A binder at this site had to accommodate positive charge, negative charge and nonpolar surface within a short distance. The target, an archaeal thioredoxin family protein, presented lysines and glutamates along one helix, beside a strand and a second short helix. Covering such groups strips away their water, a cost usually repaid only by suitable partners. All structures and binding effects described here came from computational prediction, and none was measured at the bench.

Target sequence: MKDIKIKVVGPQNPCKRCKATKSVVEEAVHQHFTSAQQEHITITHVDVSAPETIEAYGLLDTPAVVINDTIVSEGEIPKTDYIKRKLLEFHE

Starting nanobody (VHH): QVQLVESGGGLVQPGRSLRLSCAASGYIFFFISMAWYRQAPGKQRELVASILGSNTTNYADSVKGRFTISRDNGKNTVYLQMNSLKPEDTAVYYCNVHFNAYWGQGTQVTVSS

Predicted complex (target, then binder):
Amino acid sequence: MKDIKIKVVGPQNPCKRCKATKSVVEEAVHQHFTSAQQEHITITHVDVSAPETIEAYGLLDTPAVVINDTIVSEGEIPKTDYIKRKLLEFHE
Amino acid sequence: QVQLVESGGGLVQPGRSLRLSCAASGYIFFFISMAWYRQAPGKQRELVASILGSNTTNYADSVKGRFTISRDNGKNTVYLQMNSLKPEDTAVYYCNVHFNAYWGQGTQVTVSS
């Protein structure tokens, strides 16, 4: 399985919306991938204002979700089913 | 950088209990998803239990009903309560930030008479 790197982008100290977004992403992964597949998936929190984040993606509306450098959501807490569909696109 | 410290392993007789602890230090303490893995000699590492930031839990079939994962967010600590231990539970137990590359050094659990 191809590695999937998921970034939840928000303030360095995550707000409630960023925490909720991370929970949505984690639930989508937990519900729809086997334990073996989950070993290929990482989920990290990324500071929206960090120089490397701005260089890569620009100033995103938070919370944002980035999967393998593709911005899939910003400015809202995404639905779990939406994240599942996007993850399946990166699964192969 | 996140650091993980496992403790609570040891040598116990079959049917007894142990409680493992994993303390996380670093910068994201509140909603970390954590997992316990184990590796017996000559075997591949396997997921034993996980707890998500939402407190949703998952267990390997081989431990379901015997092991319980829990967390104390105030201490950034995750526990694995291991009841009714069997010789086949003998392994090095590792905690990890679930969905992340950070691993602890492991704690040995040995179940034998």

Residues are numbered sequentially along each chain, without an antibody numbering scheme. Initially, the binder's CDR1 loop lay against target Lys19, Lys22 and Glu26, CDR2 met target Glu26, Glu27 and His30, and CDR3 reached across to the strand at target Ile43. Each step was made on, and compared with, the parent sequence, meaning the best design up to that point.

In step 1, Leu52Phe in CDR2 was expected to weaken binding. The leucine had rested against target Glu26 and His30, and with phenylalanine there was no reliable placement of the binder. The larger, rigid ring may have fitted poorly against the helix. Leucine stayed.

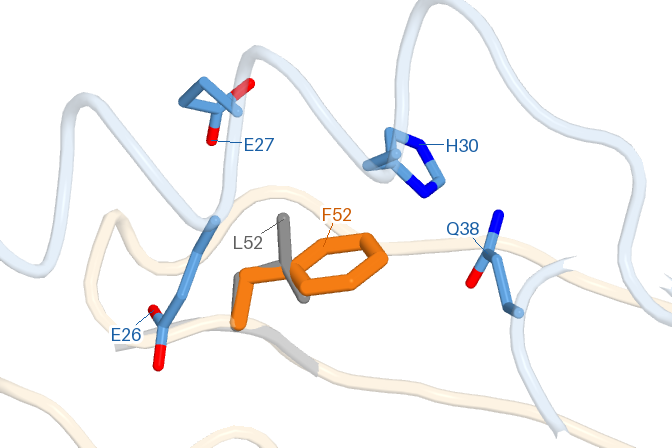
Leu52Phe overlaid on the earlier pose, with the old side chain gray, the new one orange, and target Glu26, Glu27, His30 and Gln38 blue. Only one of the repeated predictions is pictured each time, with dashes for its possible hydrogen bonds; the description keeps to bonds found in a majority of the models.

Step 2, Gly53Ser/Phe99Trp, was predicted to come out ahead of the parent sequence if tested. In CDR2, glycine had only grazed target Glu26, whereas serine hydrogen-bonded to it and to target Ser23. In CDR3, tryptophan kept the phenylalanine's packing and its backbone bond to target Ile43, while adding contact with target His30 and a hydrogen bond to Gln38.

The pose also shifted. Binder Asn58 gained a hydrogen bond to target His30, and binder Asn100 one to the backbone of target Ile43, while binder Leu47 and Leu52 left target Ser35 and His30, respectively. Either substitution could have supplied the benefit, and both were carried forward.

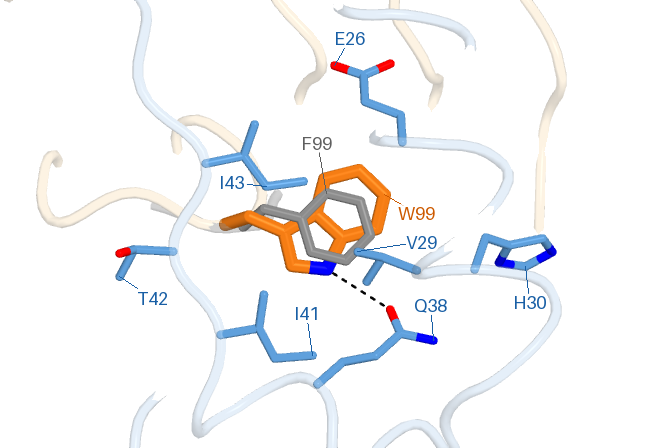
Phe99Trp among target Glu26, Val29, His30, Gln38 and Ile43.

With Phe31Leu applied in step 3, predicted binding was reduced. The CDR1 phenylalanine had covered target Pro14, Lys19, Lys22 and His45, and the variant could not be positioned with confidence. Losing the broad ring may have removed packing that this parent sequence depended on. The substitution was dropped.

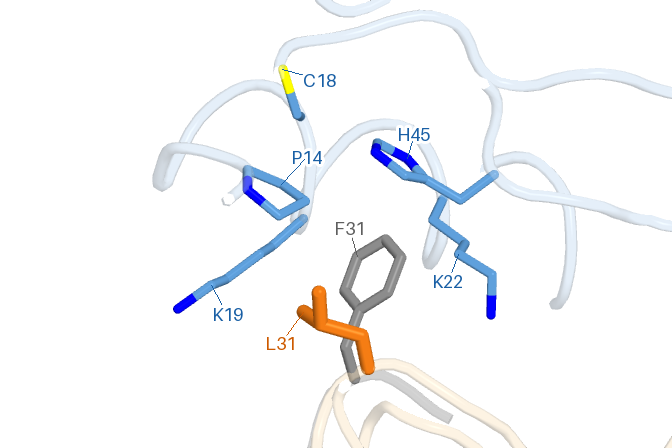
Phe31Leu beside target Pro14, Lys19, Lys22 and His45.

Relative to the parent sequence, Phe30Asp/Ile32Tyr/Ser33Ala in step 4 made a better predicted binder. Within CDR1, Asp30 replaced packing on target Lys19 with a salt bridge, and Tyr32 lay against target Lys22, which isoleucine had hardly reached. Binder Ala33 gave up the serine's hydrogen bond to target Glu26. Charge pairing and added packing plausibly suited the two lysines, although the contributions were not separated. All three were retained.

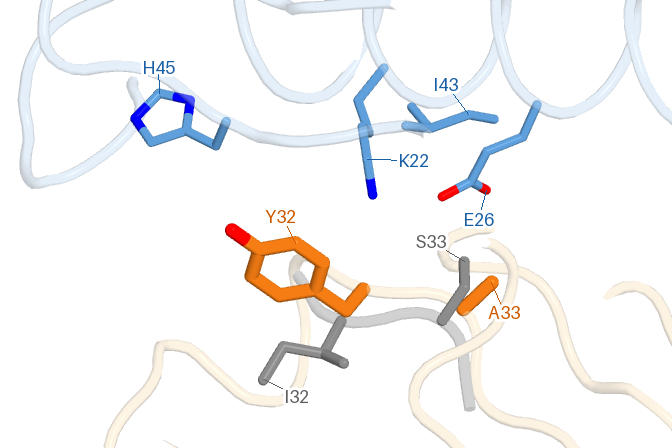
Ile32Tyr/Ser33Ala with target Lys22, Glu26, Ile43 and His45.

In step 5, Asn58Ser/His98Arg was expected to improve binding. In CDR3, histidine had only brushed target Gln38, but the longer, positive arginine hydrogen-bonded to it and formed a salt bridge with target Glu39. In CDR2, Ser58 largely withdrew from target His30. Binder framework Tyr37 gained packing and a hydrogen bond with target Glu39, and the binder's Ala33 backbone bonded to target Glu26, while binder Ser53 lost its bond to target Ser23. Engaging the glutamate on the short helix was a likely, though unisolated, cause. Both substitutions entered the parent sequence.

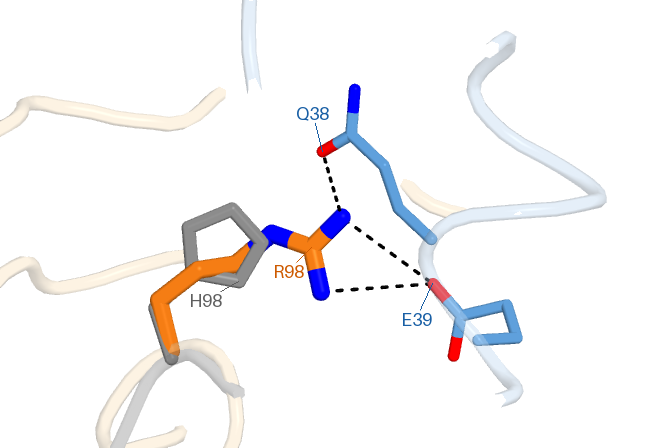
His98Arg with target Gln38 and Glu39.

Step 6, Asp30Gly/Ser53Asp, was predicted to fall far behind the parent sequence in a test. Glycine abolished the salt bridge to target Lys19, and binder Asp53 bonded to target Ser23 in place of Glu26. The pair removed an attraction and probably added repulsion, with a carboxylate now near the helix's glutamates. Neither was kept.

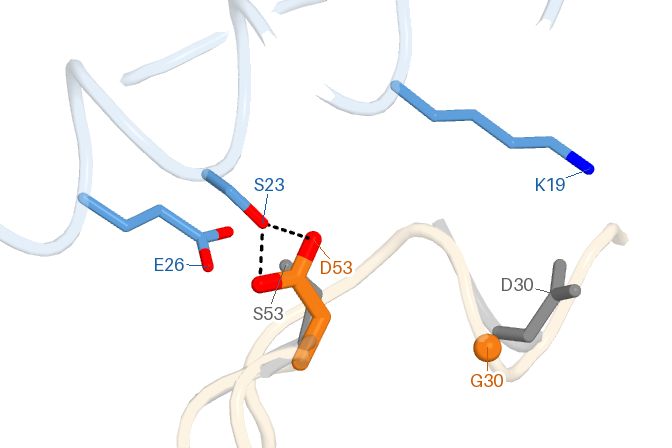
Asp30Gly/Ser53Asp near target Lys19, Ser23 and Glu26.

With Tyr32Phe/Thr56Val/Arg98Tyr applied in step 7, modelled binding was reduced. Binder Tyr98 still hydrogen-bonded to target Gln38, but target Glu39 lost both its salt bridge and its contacts with binder Tyr37. Binder Phe32 only skimmed target Lys22 and Glu26, Val56 in CDR2 made no lasting contact, and the binder's Ala33 backbone bond disappeared. The missing positive charge was one plausible cause among several, and the set was discarded.

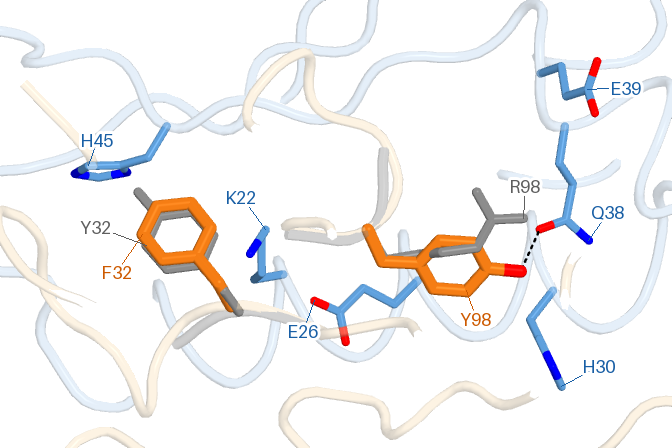
Tyr32Phe/Arg98Tyr with target Lys22, Glu26, Gln38 and Glu39.

Compared with the parent sequence, Ile28Phe/Leu52Ile/Ser58Arg in step 8 gave a much poorer predicted binder. Binder Ile28 in CDR1 had touched target Pro14, binder Leu52 had covered target Glu26, Glu27 and His30, and binder Ser58 had sat at the edge of that histidine. No dependable complex emerged, so contacts could not show whether bulk, branching or charge was responsible. The parent sequence stood.

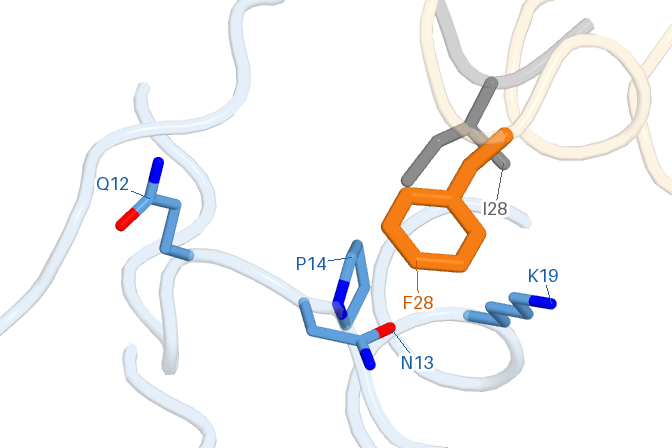
Ile28Phe near target Gln12, Asn13, Pro14 and Lys19.

In step 9, Phe31Val/Ser53Glu was expected to weaken binding greatly. The short valine held none of the ring's contacts, and binder Ile28 came away from target Pro14. Binder Glu53 kept the backbone bond to target Glu26, but its side chain bonded to target Ser23. New hydrogen bonds from binder Ser54 and Thr56 to target Glu27 apparently could not offset the lost CDR1 packing or the added negative charge. Both were rejected.

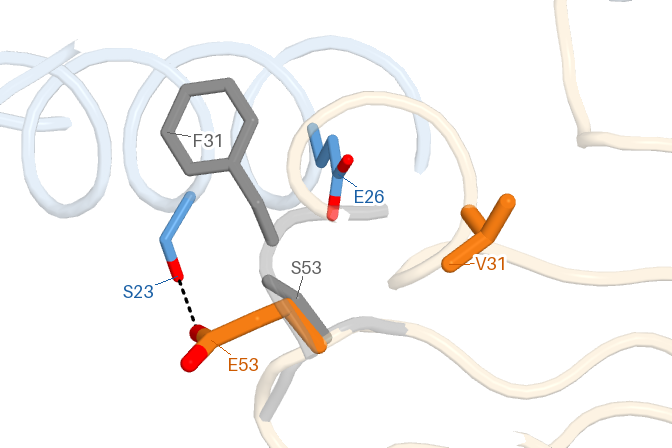
Phe31Val/Ser53Glu with target Ser23 and Glu26, the old binder superposed on the new pose.

Step 10, Ala33Arg, was predicted to trail the parent sequence by a wide margin if tested. Alanine had bonded to target Glu26 through its backbone, and the arginine variant found no convincing orientation. Although the charges were complementary, a position so close to the helix probably left no room for a long side chain. Alanine remained.

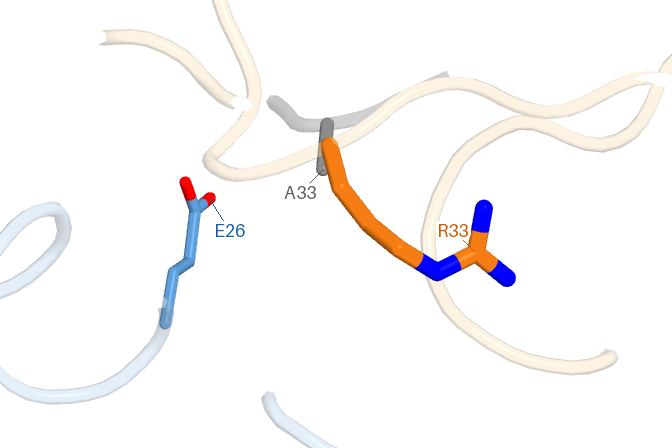
Ala33Arg overlaid on the earlier pose beside target Glu26.

With Tyr32His/Ser58Gly applied in step 11, predicted binding was roughly maintained. Histidine exchanged the tyrosine's packing on target Lys22 for a hydrogen bond, and glycine, like serine, scarcely met target His30. Both positions seemed to allow some variation, but without a gain the parent sequence was left unchanged.

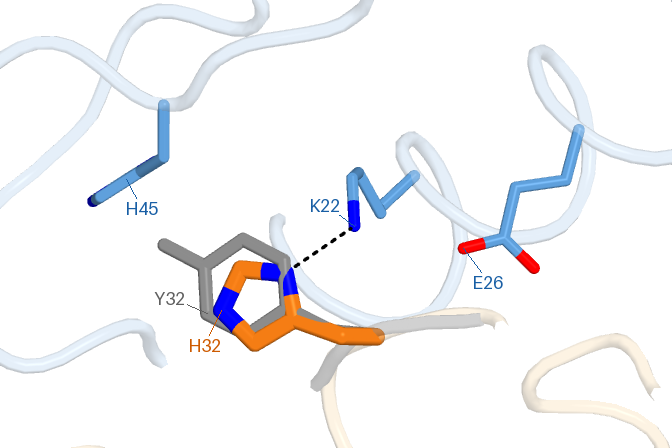
Tyr32His with target Lys22, Glu26 and His45.

Relative to the parent sequence, Asp30Glu/Ala33Val in step 12 made a far poorer binder in the prediction. The old residues had supplied the salt bridge to target Lys19 and a backbone bond to target Glu26, and the variant's placement was too uncertain to assign contacts. Because glutamate preserved the charge, crowding by the branched valine was a reasonable suspicion, though the longer acid could also have mattered. Neither went forward.

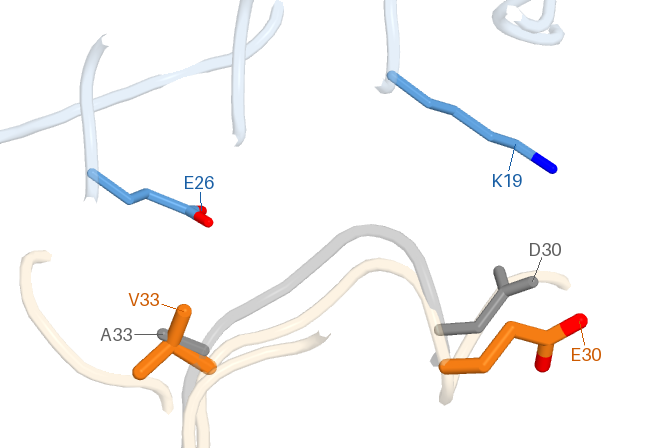
Asp30Glu/Ala33Val with target Lys19 and Glu26.

In step 13, Arg98Thr/Trp99Leu was expected to weaken binding severely. Arginine had engaged target Gln38 and Glu39, while tryptophan had spanned from target Glu26 and Val29 to Ile41, Thr42 and Ile43 on the strand. The variant had no credible binding mode, perhaps because CDR3 lost a charge and its broad ring together. The pair was dropped.

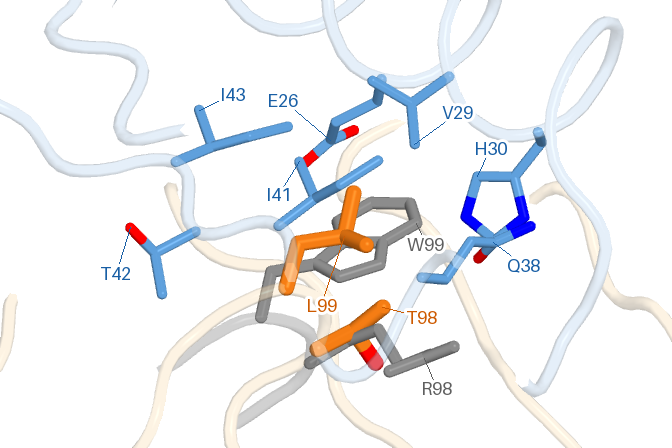
Arg98Thr/Trp99Leu among target Glu26, Val29, Gln38, Ile41 and Ile43.

Step 14, Ala33Val/Thr56Val, was predicted to come out far behind the parent sequence if tested. Its contacts could not be established. Binder Thr56 had been marginal against target Glu27 and His30, and valine there had still allowed a defined complex in step 7. Together with step 12, this pointed toward crowding of binder Val33 against target Glu26, without proving it. Both were set aside.

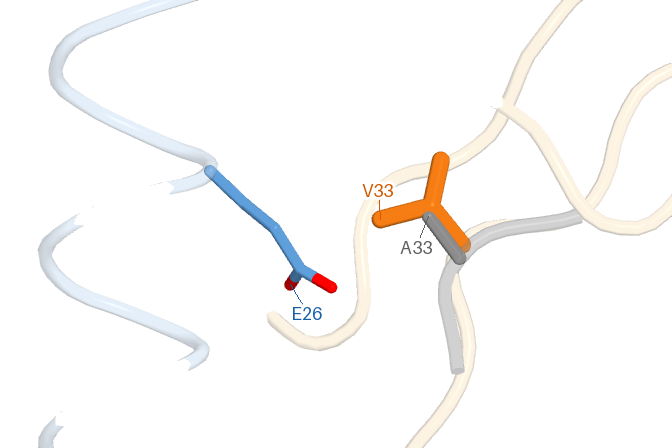
Ala33Val beside target Glu26.

With Phe31Asn applied in step 15, computed binding was reduced. Asparagine preserved the backbone hydrogen bond to target Lys22 but lost the packing against target Pro14, Lys19, Lys22 and His45. A small polar amide was presumably a poor match for the rings and lysine methylene groups of this patch. The substitution was not adopted.

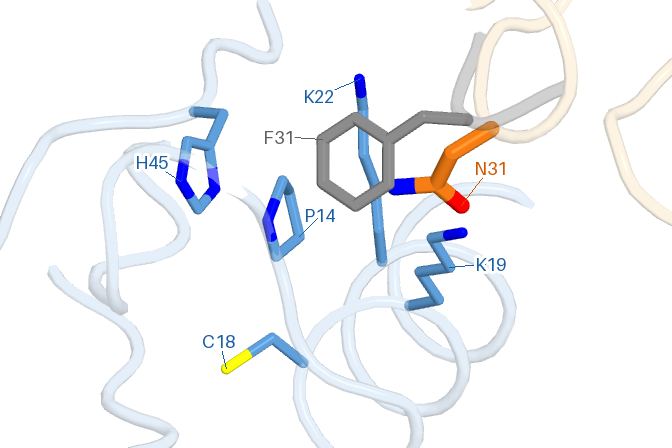
Phe31Asn with target Pro14, Lys19, Lys22 and His45.

Against the parent sequence, Phe31Tyr/Ser53Asn/Trp99Val in step 16 produced a much poorer predicted binder. It altered contacts in all three loops and yielded no trustworthy pose. Valine probably could not fill the tryptophan's space between helix and strand, and asparagine may have disturbed the bonds to target Glu26, but the individual effects were unresolved. The combination was discarded.

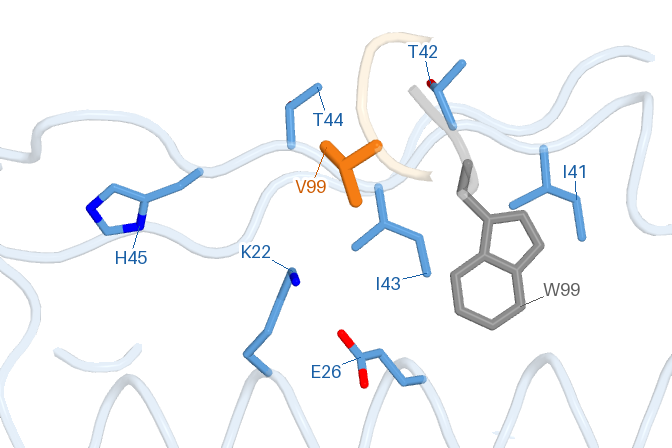
Trp99Val overlaid on the earlier pose near target Glu26, Ile41, Thr42 and Ile43.

In step 17, Phe31Leu was expected to leave binding about as it was. Leucine retained packing on target Pro14, Lys19 and His45 and the backbone bond to Lys22, although it no longer packed against that lysine. Binder Tyr32 gained a hydrogen bond to the backbone of target His45. The same substitution had been unfavorable in step 3, so contacts acquired since then may have made the ring less essential. The parent sequence did not change.

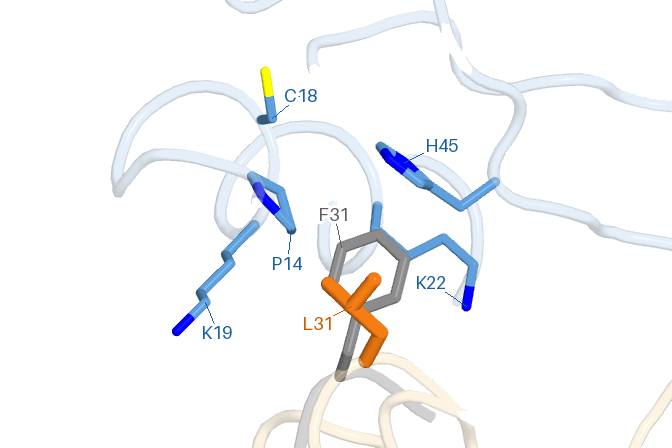
Phe31Leu among target Pro14, Cys18, Lys19, Lys22 and His45.

Step 18, Leu52His/Arg98Lys, was predicted to land far behind the parent sequence in a test. Histidine put a polar ring where leucine had covered target Glu26, Glu27 and His30. Lysine kept the positive charge but offered fewer hydrogen-bonding options than arginine for target Gln38 and Glu39. With no secure pose, either explanation remained conjecture, and neither substitution was kept.

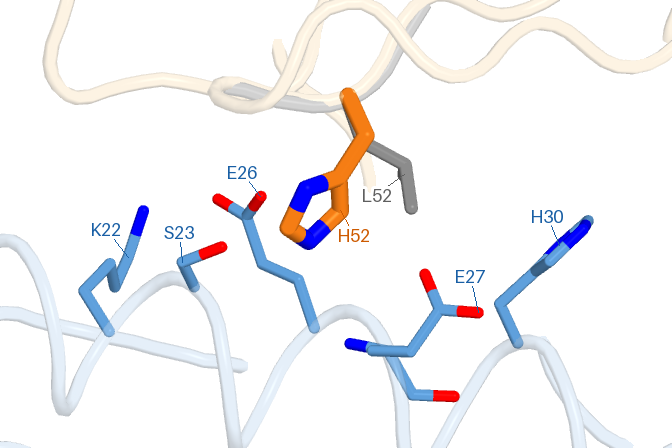
Leu52His overlaid on the earlier pose near target Glu26, Glu27 and His30.

With Phe31Tyr applied in step 19, predicted binding was enhanced. Tyrosine preserved the packing on target Pro14, Lys19, Lys22 and His45 and the backbone bond to Lys22, and added a hydrogen bond to target His45. Its hydroxyl seemed to supply a polar partner at no cost in packing, which also suggested that the loss in step 16 involved the accompanying substitutions. It was carried forward.

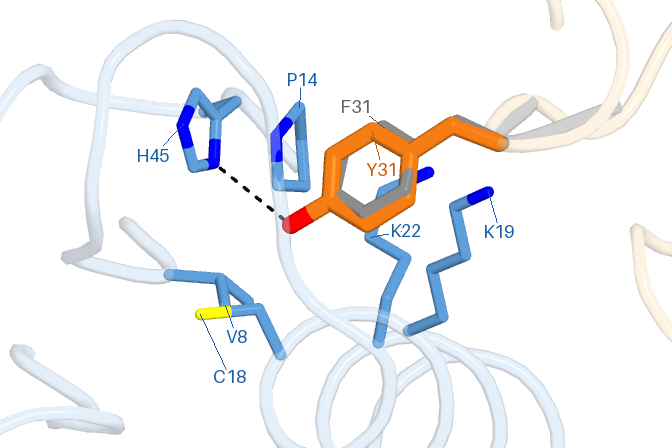
Phe31Tyr with target Pro14, Lys19, Lys22 and His45.

The best design overall carried Phe30Asp/Phe31Tyr/Ile32Tyr/Ser33Ala/Gly53Ser/Asn58Ser/His98Arg/Phe99Trp. It was predicted to bind far better than the starting nanobody, with a confidently modelled interface.

Final sequence: QVQLVESGGGLVQPGRSLRLSCAASGYIFDYYAMAWYRQAPGKQRELVASILSSNTTSYADSVKGRFTISRDNGKNTVYLQMNSLKPEDTAVYYCNVRWNAYWGQGTQVTVSS

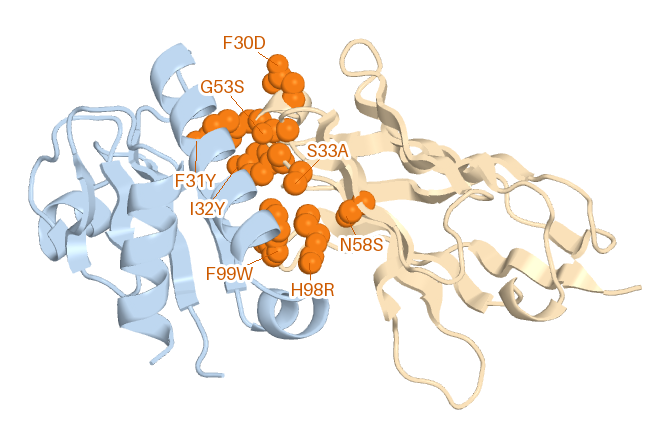
The whole final complex, with the target pale blue, the binder pale orange and side chains that differ from the start as orange spheres.

Taken together, the predictions favored opposite charges at the two ends of the interface, with binder Asp30 facing target Lys19 and binder Arg98, supported by framework Tyr37, facing target Glu39. They also favored broad packing side chains at binder positions 31 and 99. Tyrosine did best at the first, covering the patch from target Pro14 to His45 and hydrogen-bonding to the histidine. Tryptophan at the second spanned helix and strand, where it and binder Asn100 bonded to the backbone of target Ile43. Around target Glu26, the preferred binder residues were a small alanine at 33, leucine at 52 and a neutral, hydrogen-bonding serine at 53, while positions 32 and 58 appeared more tolerant.

In the binder, the predictions argued against bulk at 33, rings at 52, acids at 53, valine or asparagine at 31, smaller aliphatic residues at 99 and replacement of either salt-bridging residue. Single substitutions supported the preferences at 31, 33 and 52, whereas the others were inferred from combinations and were less certain.